# Mutating an antibody against a thermonuclease

The starting design is an antibody Fv, modelled with both chains against a thermonuclease from Roseibium sp. TrichSKD4, possibly one domain of that protein.

Target: MYEYKAHVTSVYDADTITADIDLGFKAALKGVKLRLYSIDAPEMRGQEKEQGRISRDWLRERILGKDVFVRTYKDQTGKYGRWLAEIYPLDDQRQSYNAMLVAEGLAKPAFYT

Starting design: VH: EVQLQESGPSLVKPSQTLSLTCSVTGDTSGIIYWSWIRKFPGNKLEYMGYISLSGSTEYHPSLKSRISITRDTSKNQHYLQLSSVTTEDTATYYCANGGFRYWGEGTLVTVSA VL: DIVLTQSPATLSVTPGDSVSLSCRASQSIERYLHWYQQKSHESPRLLIKYASTLESGIPSRFSGSGSGTDFTLSINSVETEDFGMYFCQQLAKDITTFGGGTKLEIK

The predicted pose of the binder on its target:
Amino acid sequence: MYEYKAHVTSVYDADTITADIDLGFKAALKGVKLRLYSIDAPEMRGQEKEQGRISRDWLRERILGKDVFVRTYKDQTGKYGRWLAEIYPLDDQRQSYNAMLVAEGLAKPAFYT
Amino acid sequence: EVQLQESGPSLVKPSQTLSLTCSVTGDTSGIIYWSWIRKFPGNKLEYMGYISLSGSTEYHPSLKSRISITRDTSKNQHYLQLSSVTTEDTATYYCANGGFRYWGEGTLVTVSA
Amino acid sequence: DIVLTQSPATLSVTPGDSVSLSCRASQSIERYLHWYQQKSHESPRLLIKYASTLESGIPSRFSGSGSGTDFTLSINSVETEDFGMYFCQQLAKDITTFGGGTKLEIK
């Protein structure tokens, strides 16, 4: 599990974002897709579209165009897939945005079974 | 800034259907689920279920055969129906948002012959 | 279903005492646990979210700790307005459940 500072460049929905990951030494990974670990947000299509937009906008207002801390879970970082991540405010790492979405009733916990 | 208020009969006879209304006022822009919870004599709280903005529902398994949660989006109201009630359904009934931050005042429903 | 067991059932204290209330889950809920206060004739009031994060407007004498299965709500120097019921709630599974409550009462 690794920690990075990252700059959020897009929020597709409340559990999928894109960020530029700072590696230090003037190196960065650009356009990395992150899946928010252990949560399930409402879909941005179909019957859940309105709920998805509300949850996405809540997250977007707080992270889009801002720097965050990213804690990654390498278990499913495929060479082709999204990184599994917990993302945190730079100024308060006691609670992840993942956990805040659940606490606000904007996403549900998701366990791999 | 969100206010919830339960309303409905305070006395219901056994075998009848308990019907309650939750009226919502204020800014609901961040809320995607509306929940019902009840508190039995003796202070036991039981989550009953929710309805989403799209009308999707989820119910406590013990209530699934006799509960219905519906909504009227034009009135900002959601409704609880509990059929075939017994004296064991006597409780204070609350509506709340999905994050359980905003709660109604609660309404006591007594099931008695 | 996840069962939350709160102890003690009743806690009698004098204002100024510091207390700890326990909530134990029947299986791991990570940190997906909330704490509520409910005074007589009032609706529940959210105190602590995600095991340890204080809700806005809640006095700092309240704190939460724990993860997995064992959780604690602490009140440093109980005040007279703190007497009432305290509930924990798990949000780790689709069907949220509540603990049986702890009554905090004046000695």
């Amino acid at each position: 599990m690794y920690e990075y500072k990252a700059h959020v460049t897009s929020v597709y929905d409340a559990d999928t974002i894109t960020a530029d990951i700072d590696l230090g030494f003037k190196a960065a990974l650009k356009g990395v897709k992150l899946r928010l670990y252990s949560i399930d947000a409402p879909e941005m299509r179909g019957q859940e579209k309105e709920q998805g937009r509300i949850s996405r906008d809540w997250l977007r207002e707080r992270i889009l165009g801002k720097d965050v801390f990213v804690r990654t879970y390498k278990d499913q970082t495929g060479k082709y897939g999204r990184w599994l991540a917990e993302i945190y405010p730079l100024d308060d790492q006691r609670q992840s945005y993942n956990a805040m979405l659940v606490a606000e009733g904007l996403a549900k916990p998701a366990f791999y079974t | 800034e969100v206010q919830l208020q339960e309303s409905g009969p305070s006395l219901v006879k056994p075998s009848q259907t308990l019907s309650l209304t939750c009226s919502v006022t204020g800014d609901t822009s961040g809320i995607i689920y509306w929940s019902w919870i009840r508190k039995f004599p003796g202070n036991k709280l039981e989550y009953m279920g929710y309805i989403s903005l799209s009308g999707s529902t989820e119910y406590h398994p013990s209530l699934k055969s006799r509960i219905s949660i519906t909504r009227d989006t034009s009135k900002n109201q959601h409704y609880l129906q509990l059929s075939s009630v017994t004296t064991e359904d006597t409780a204070t009934y609350y509506c709340a948002n999905g994050g359980f931050r905003y709660w109604g005042e609660g309404t006591l429903v007594t099931v008695s012959a | 279903d996840i069962v939350l067991t709160q102890s003690p059932a009743t806690l009698s204290v004098t204002p100024g005492d510091s207390v700890s209330l326990s909530c134990r889950a029947s299986q791991s809920i990570e940190r997906y646990l909330h704490w509520y206060q409910q005074k007589s004739h009032e609706s529940p009031r959210l105190l602590i979210k995600y095991a340890s994060t204080l809700e806005s407007g809640i006095p700092s004498r309240f704190s939460g700790s724990g993860s997995g299965t064992d959780f604690t709500l602490s009140i440093n120097s109980v005040e007279t307005e703190d007497f009432g019921m305290y509930f924990c709630q798990q949000l780790a599974k689709d069907i949220t459940t509540f603990g049986g409550g702890t009554k905090l009462e004046i000695k």

Binder residues are marked heavy or light and numbered sequentially along each chain. Heavy CDR-H1 and CDR-H2 meet the target helix bearing E50, Q51 and I54, with CDR-H1 also reaching G105 to K108. The light chain lies across target Q95, the A99 to E104 helix, and loop residues P109 and F111.

All structures and binding effects here come from computer prediction, not laboratory measurement. Each mutant is compared with the template, the best design so far.

## Heavy R101Y

Problem: Heavy R101 in CDR-H3 forms a salt bridge with target E104. Is R101Y predicted to bind more strongly than the template?

Solution: No, more weakly, and the template stays. The mutant cannot be placed reliably on the target. Tyrosine has no positive charge to offer E104, which may explain the loss.

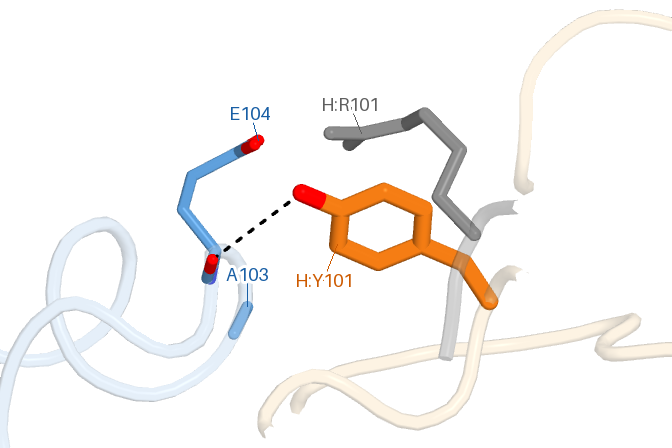
Heavy R101Y near target A103 and E104, with the old side chain gray, the new one orange and target residues blue. Here and below, any dashes link polar atoms that lie close in one sampled model; the text goes by what most predictions agree on, which may be fewer bonds.

## Heavy G98D and light T53S

Problem: Heavy G98 in CDR-H3 grazes target G105, while light T53 in CDR-L2 rests against and hydrogen-bonds to target Q95. Do G98D and T53S make the modelled binder less sticky?

Solution: Yes, less sticky, so neither is kept. No dependable pose emerges. Aspartate may crowd a tight spot, and serine offers Q95 less surface, but their effects cannot be separated.

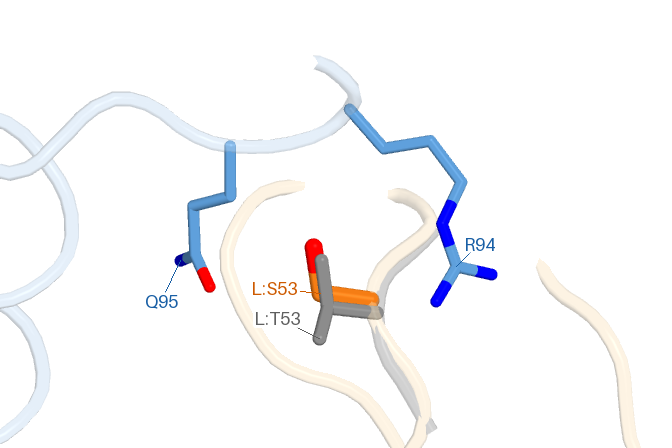
Light T53S, laid onto the earlier design's pose, with target R94 and Q95.

## Light Y32F, T53V and A92V

Problem: Light Y32 in CDR-L1 hydrogen-bonds to target S38 and touches V102 and P109. Light T53 hydrogen-bonds to target Q95, and light A92 in CDR-L3 skims P109 and F111. Which way do Y32F, T53V and A92V push predicted binding?

Solution: Upward, and this mutant becomes the template. Both hydrogen bonds go, but light F32 and V92 now lean on target F111, and light V53 still meets Q95. Light E30 also reaches F111, and light D94 pairs with target K108. Better nonpolar coverage probably helps, though the credit belongs to the set.

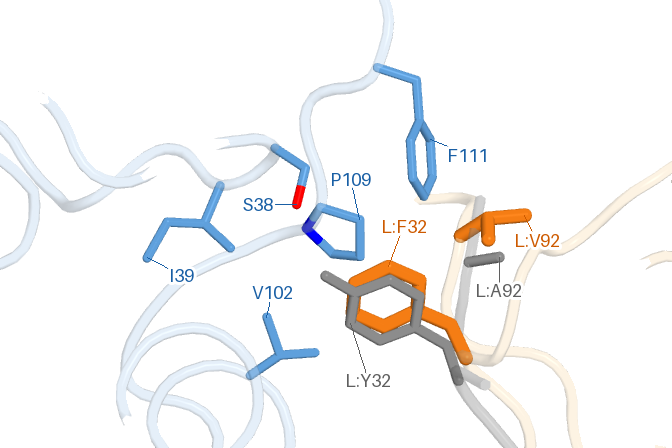
Light Y32F and A92V with target S38, V102, P109 and F111.

## Heavy Y33N

Problem: Heavy Y33 in CDR-H1 touches target G105 and hydrogen-bonds to K108. The claim is that Y33N improves predicted binding. Agree or disagree?

Solution: Disagree; it is about equal, and the template stays. Asparagine only brushes G105, but target K108 gains a hydrogen bond from heavy Y50 and a salt bridge with heavy E58. These neighbors seem to compensate.

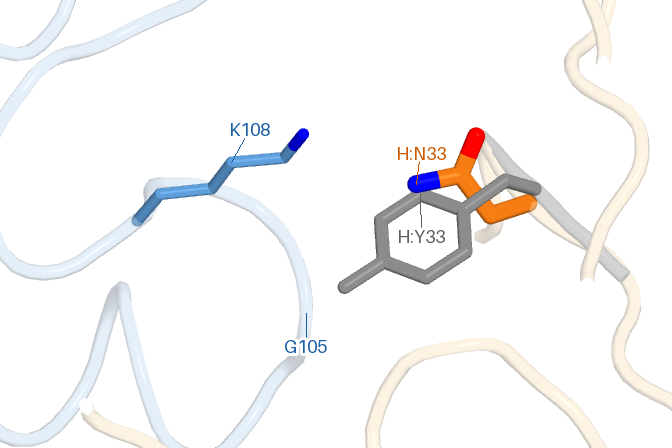
Heavy Y33N with target G105 and K108.

## Heavy Y50F and L53Y

Problem: In CDR-H2, heavy Y50 grazes target K108, while heavy L53 lies against E50 and Q51 and makes a backbone hydrogen bond with Q51. Is the Y50F, L53Y mutant a stronger binder in the model?

Solution: No, it is far weaker and is dropped. Without a trustworthy pose, the cause is uncertain: a lost hydroxyl, a bulky ring against the helix, or both.

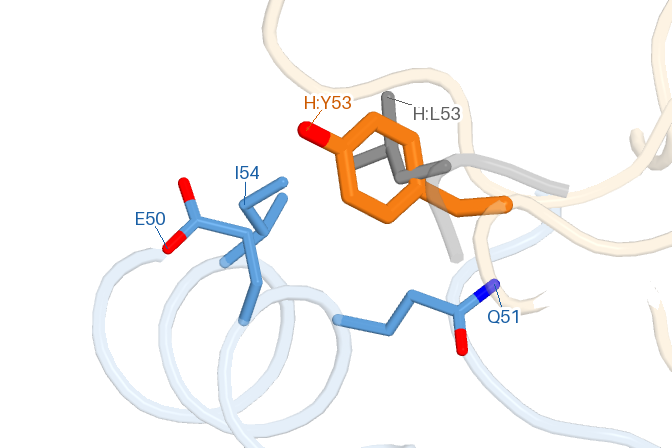
Heavy L53Y with target E50, Q51 and I54.

## Light L91K

Problem: Light L91 in CDR-L3 makes only glancing contact with target P109. Is L91K expected to make the binder less sticky?

Solution: Yes, much less, and the template stays. The model finds no convincing placement. A charged side chain is probably costly in these nonpolar surroundings.

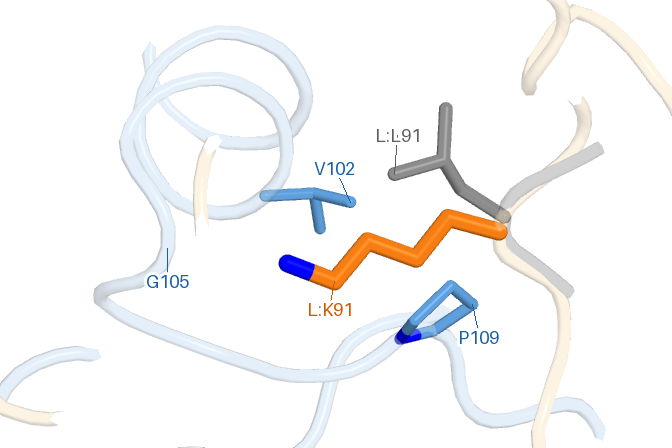
Light L91K with target V102, G105 and P109.

## Light Y50I

Problem: Light Y50 in CDR-L2 rests on target A99. In which direction does Y50I move predicted binding?

Solution: Upward, giving a new template. Isoleucine nestles against target Q95, A99, M100 and A103, with a backbone hydrogen bond to Q95. Salt bridges form from light R31 to target E86 and from light K49 to target E104. A compact, branched side chain apparently fits this helix face better than a ring.

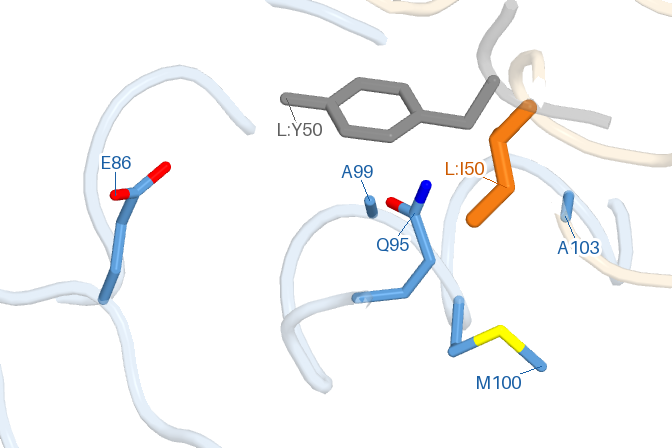
Light Y50I with target E86, Q95, A99, M100 and A103.

## Light E30D and K93G

Problem: Light E30 in CDR-L1 touches target F111, and light K93 in CDR-L3 has no lasting contact. The claim is that E30D with K93G raises predicted affinity. Agree or disagree?

Solution: Agree, and both are carried forward. Light D30 keeps F111, light G93 stays clear of the target, and light V92 adds P109. Yet light D94 loses target K108, and heavy L53 loses its backbone hydrogen bond. Glycine may let the loop settle, but the contacts do not clearly explain the gain.

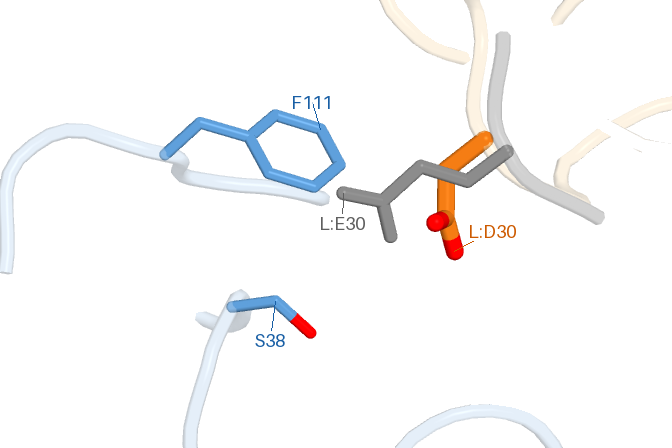
Light E30D with target S38 and F111.

## Heavy L53I and S54Q, light I50A

Problem: Heavy L53 lies against target E50 and Q51, and heavy S54 touches Q47 and hydrogen-bonds to Q51. Light I50 spans target Q95, A99, M100 and A103. Are L53I, S54Q and I50A predicted to beat the template?

Solution: No, the mutant is weaker and is set aside. Heavy I53 keeps its partners, and heavy Q54 bonds to the backbone of target K49 and E50. Light A50 only skims A99, and light S52 loses its hydrogen bond to target Q95. Alanine's small size is a plausible, unisolated cause.

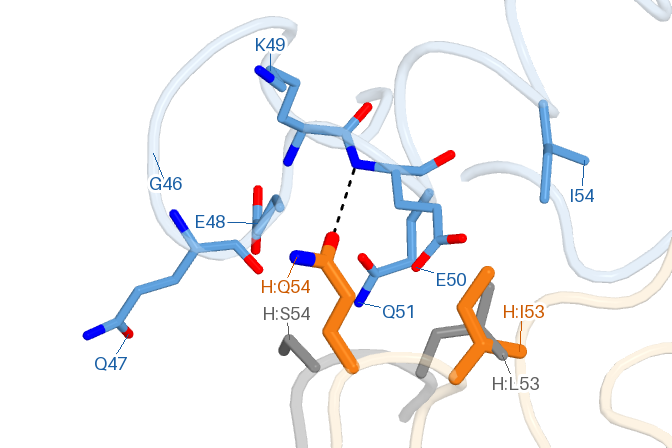
Heavy S54Q and L53I with target Q47, K49, E50 and Q51.

## Heavy G30S, light R31K and I50Y

Problem: Heavy G30 in CDR-H1 brushes target I54 and L106. Light R31 pairs with target E86, hydrogen-bonds to Q95 and touches A99, while light I50 covers the helix face. Do G30S, R31K and I50Y reduce predicted stickiness?

Solution: Yes, greatly, so the template stays. Heavy S30 makes only faint contacts, light K31 holds none steadily, and light Y50 keeps just A99. Light K49 and S52 lose their bonds to target E104 and Q95. Unravelling this light-chain network probably drives the drop.

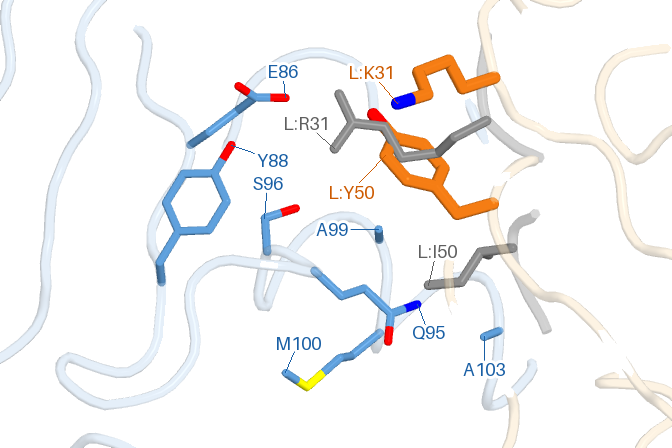
Light I50Y and R31K with target E86, Q95, A99, M100 and A103.

## Heavy L53Q, S56N and R101T

Problem: Heavy L53 meets target E50 and Q51, heavy S56 in CDR-H2 has no stable partner, and heavy R101 pairs with target E104. Which way do L53Q, S56N and R101T push modelled binding?

Solution: Downward, and none is kept. Heavy Q53 retains only Q51, heavy N56 grazes Q47, and heavy T101 loses the salt bridge. As with R101Y, the missing charge is a likely contributor.

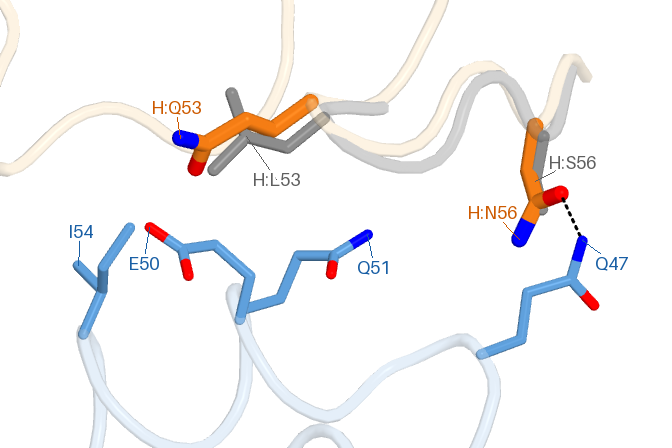
Heavy L53Q and S56N with target Q47, E50, Q51 and I54.

## Light I29V

Problem: Light I29 in CDR-L1 makes no steady target contact. The claim is that I29V is a better predicted binder. Agree or disagree?

Solution: Disagree; it is about equal, and the template stays. Valine also stays off the target, and this small trim presumably preserves the loop's shape.

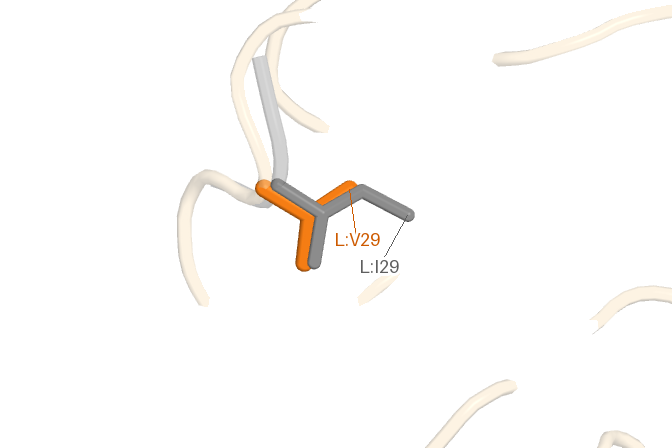
Light I29V, with no target residue close enough to draw.

## Light F32Y, V53T and V92A

Problem: Light F32 touches target A99, V102, P109 and F111, light V53 meets Q95, and light V92 covers P109 and F111. Do F32Y, V53T and V92A, which restore the starting residues, strengthen predicted binding?

Solution: No, they weaken it and are dropped. Light T53 regains its hydrogen bond, but light Y32 loses A99, light A92 only skims its partners, and light I50 loses target M100. Close nonpolar contact again seems worth more than the hydroxyls.

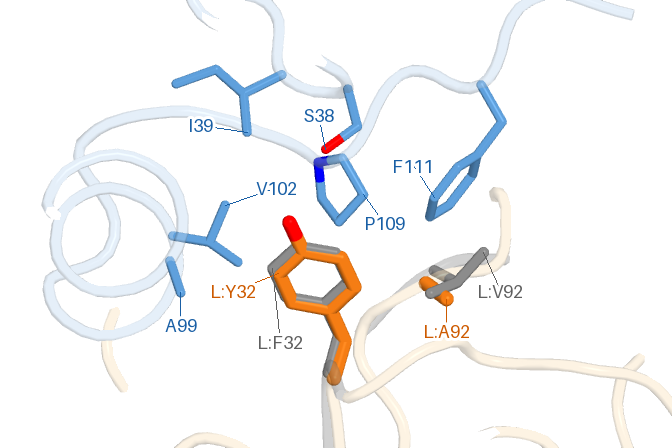
Light F32Y and V92A with target A99, V102, P109 and F111.

## Light L91N

Problem: Light L91 lightly brushes target V102 and P109. Does L91N leave the modelled binder less sticky?

Solution: Yes, far less, and the template stays. Asparagine does meet P109, but heavy I32 loses target G105, and light R31 and F32 lose target A99. Since lysine also fares badly, leucine probably provides nonpolar support for the surrounding interface.

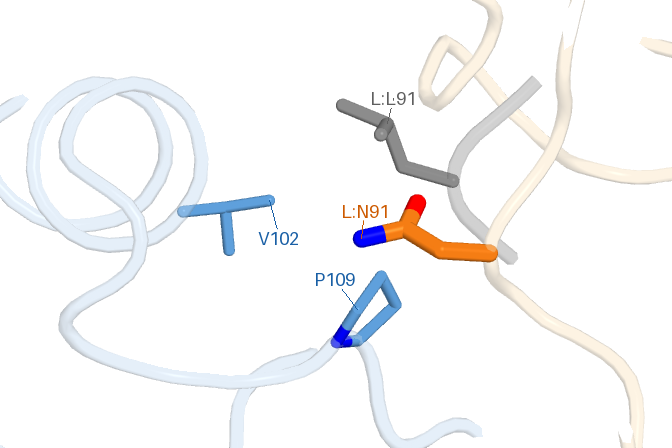
Light L91N with target V102 and P109.

## Light F32Y and I50Y

Problem: Light F32 and I50 together cover the target from Q95 through the helix to F111. In which direction do F32Y and I50Y push predicted binding?

Solution: Downward, so neither is kept. Light Y32 recovers its hydrogen bond to target S38 but loses A99, and light Y50 touches only A99. Light K49 and S52 again lose their bonds, suggesting that tyrosine at light position 50 disturbs its neighbors.

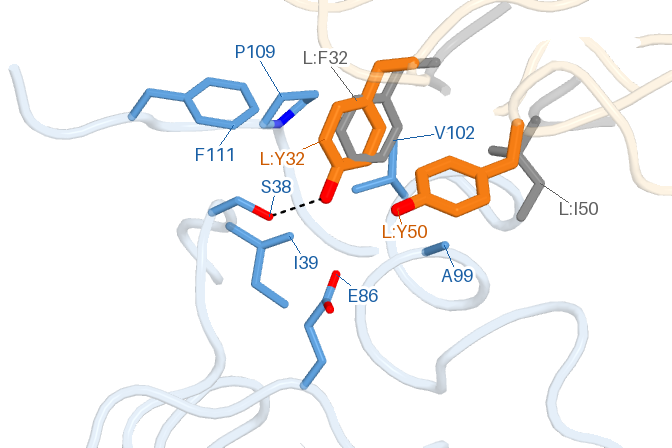
Light F32Y and I50Y with target S38, E86, A99, V102, P109 and F111.

## The final design

The best design carries light E30D, Y32F, Y50I, T53V, A92V and K93G, with the heavy chain unchanged. It is predicted to bind far better than the start, with moderate confidence in the interface.

Final design: VH: EVQLQESGPSLVKPSQTLSLTCSVTGDTSGIIYWSWIRKFPGNKLEYMGYISLSGSTEYHPSLKSRISITRDTSKNQHYLQLSSVTTEDTATYYCANGGFRYWGEGTLVTVSA VL: DIVLTQSPATLSVTPGDSVSLSCRASQSIDRFLHWYQQKSHESPRLLIKIASVLESGIPSRFSGSGSGTDFTLSINSVETEDFGMYFCQQLVGDITTFGGGTKLEIK

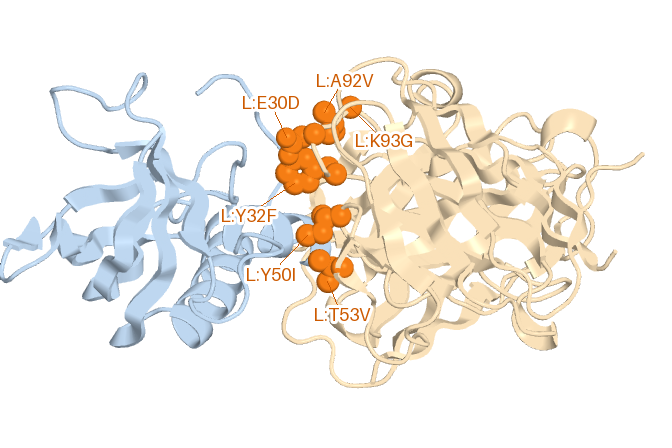
The final complex, with the target pale blue, the binder pale orange and side chains that differ from the start as orange spheres.

## What this target wants

The predictions favor nonpolar side chains over the target's A99 to A103 helix face and P109 and F111. Isoleucine at light 50 and leucine at light 91 have the clearest support. Light F32, V53 and V92 are favored as a group, as is light D30 with G93.

Around that patch, the predictions favor positive partners for target acids: heavy R101 and light K49 for E104, and light R31 for E86. Heavy I32, S52, L53 and S54 hold the region around target Q51, and no mutant altering the last two improves on its template. Heavy 33 and light 29 tolerate the substitutions tried.

The modelled results argue against polar or charged residues at light 91, tyrosine or probably alanine at light 50, and removing the charge at heavy 101.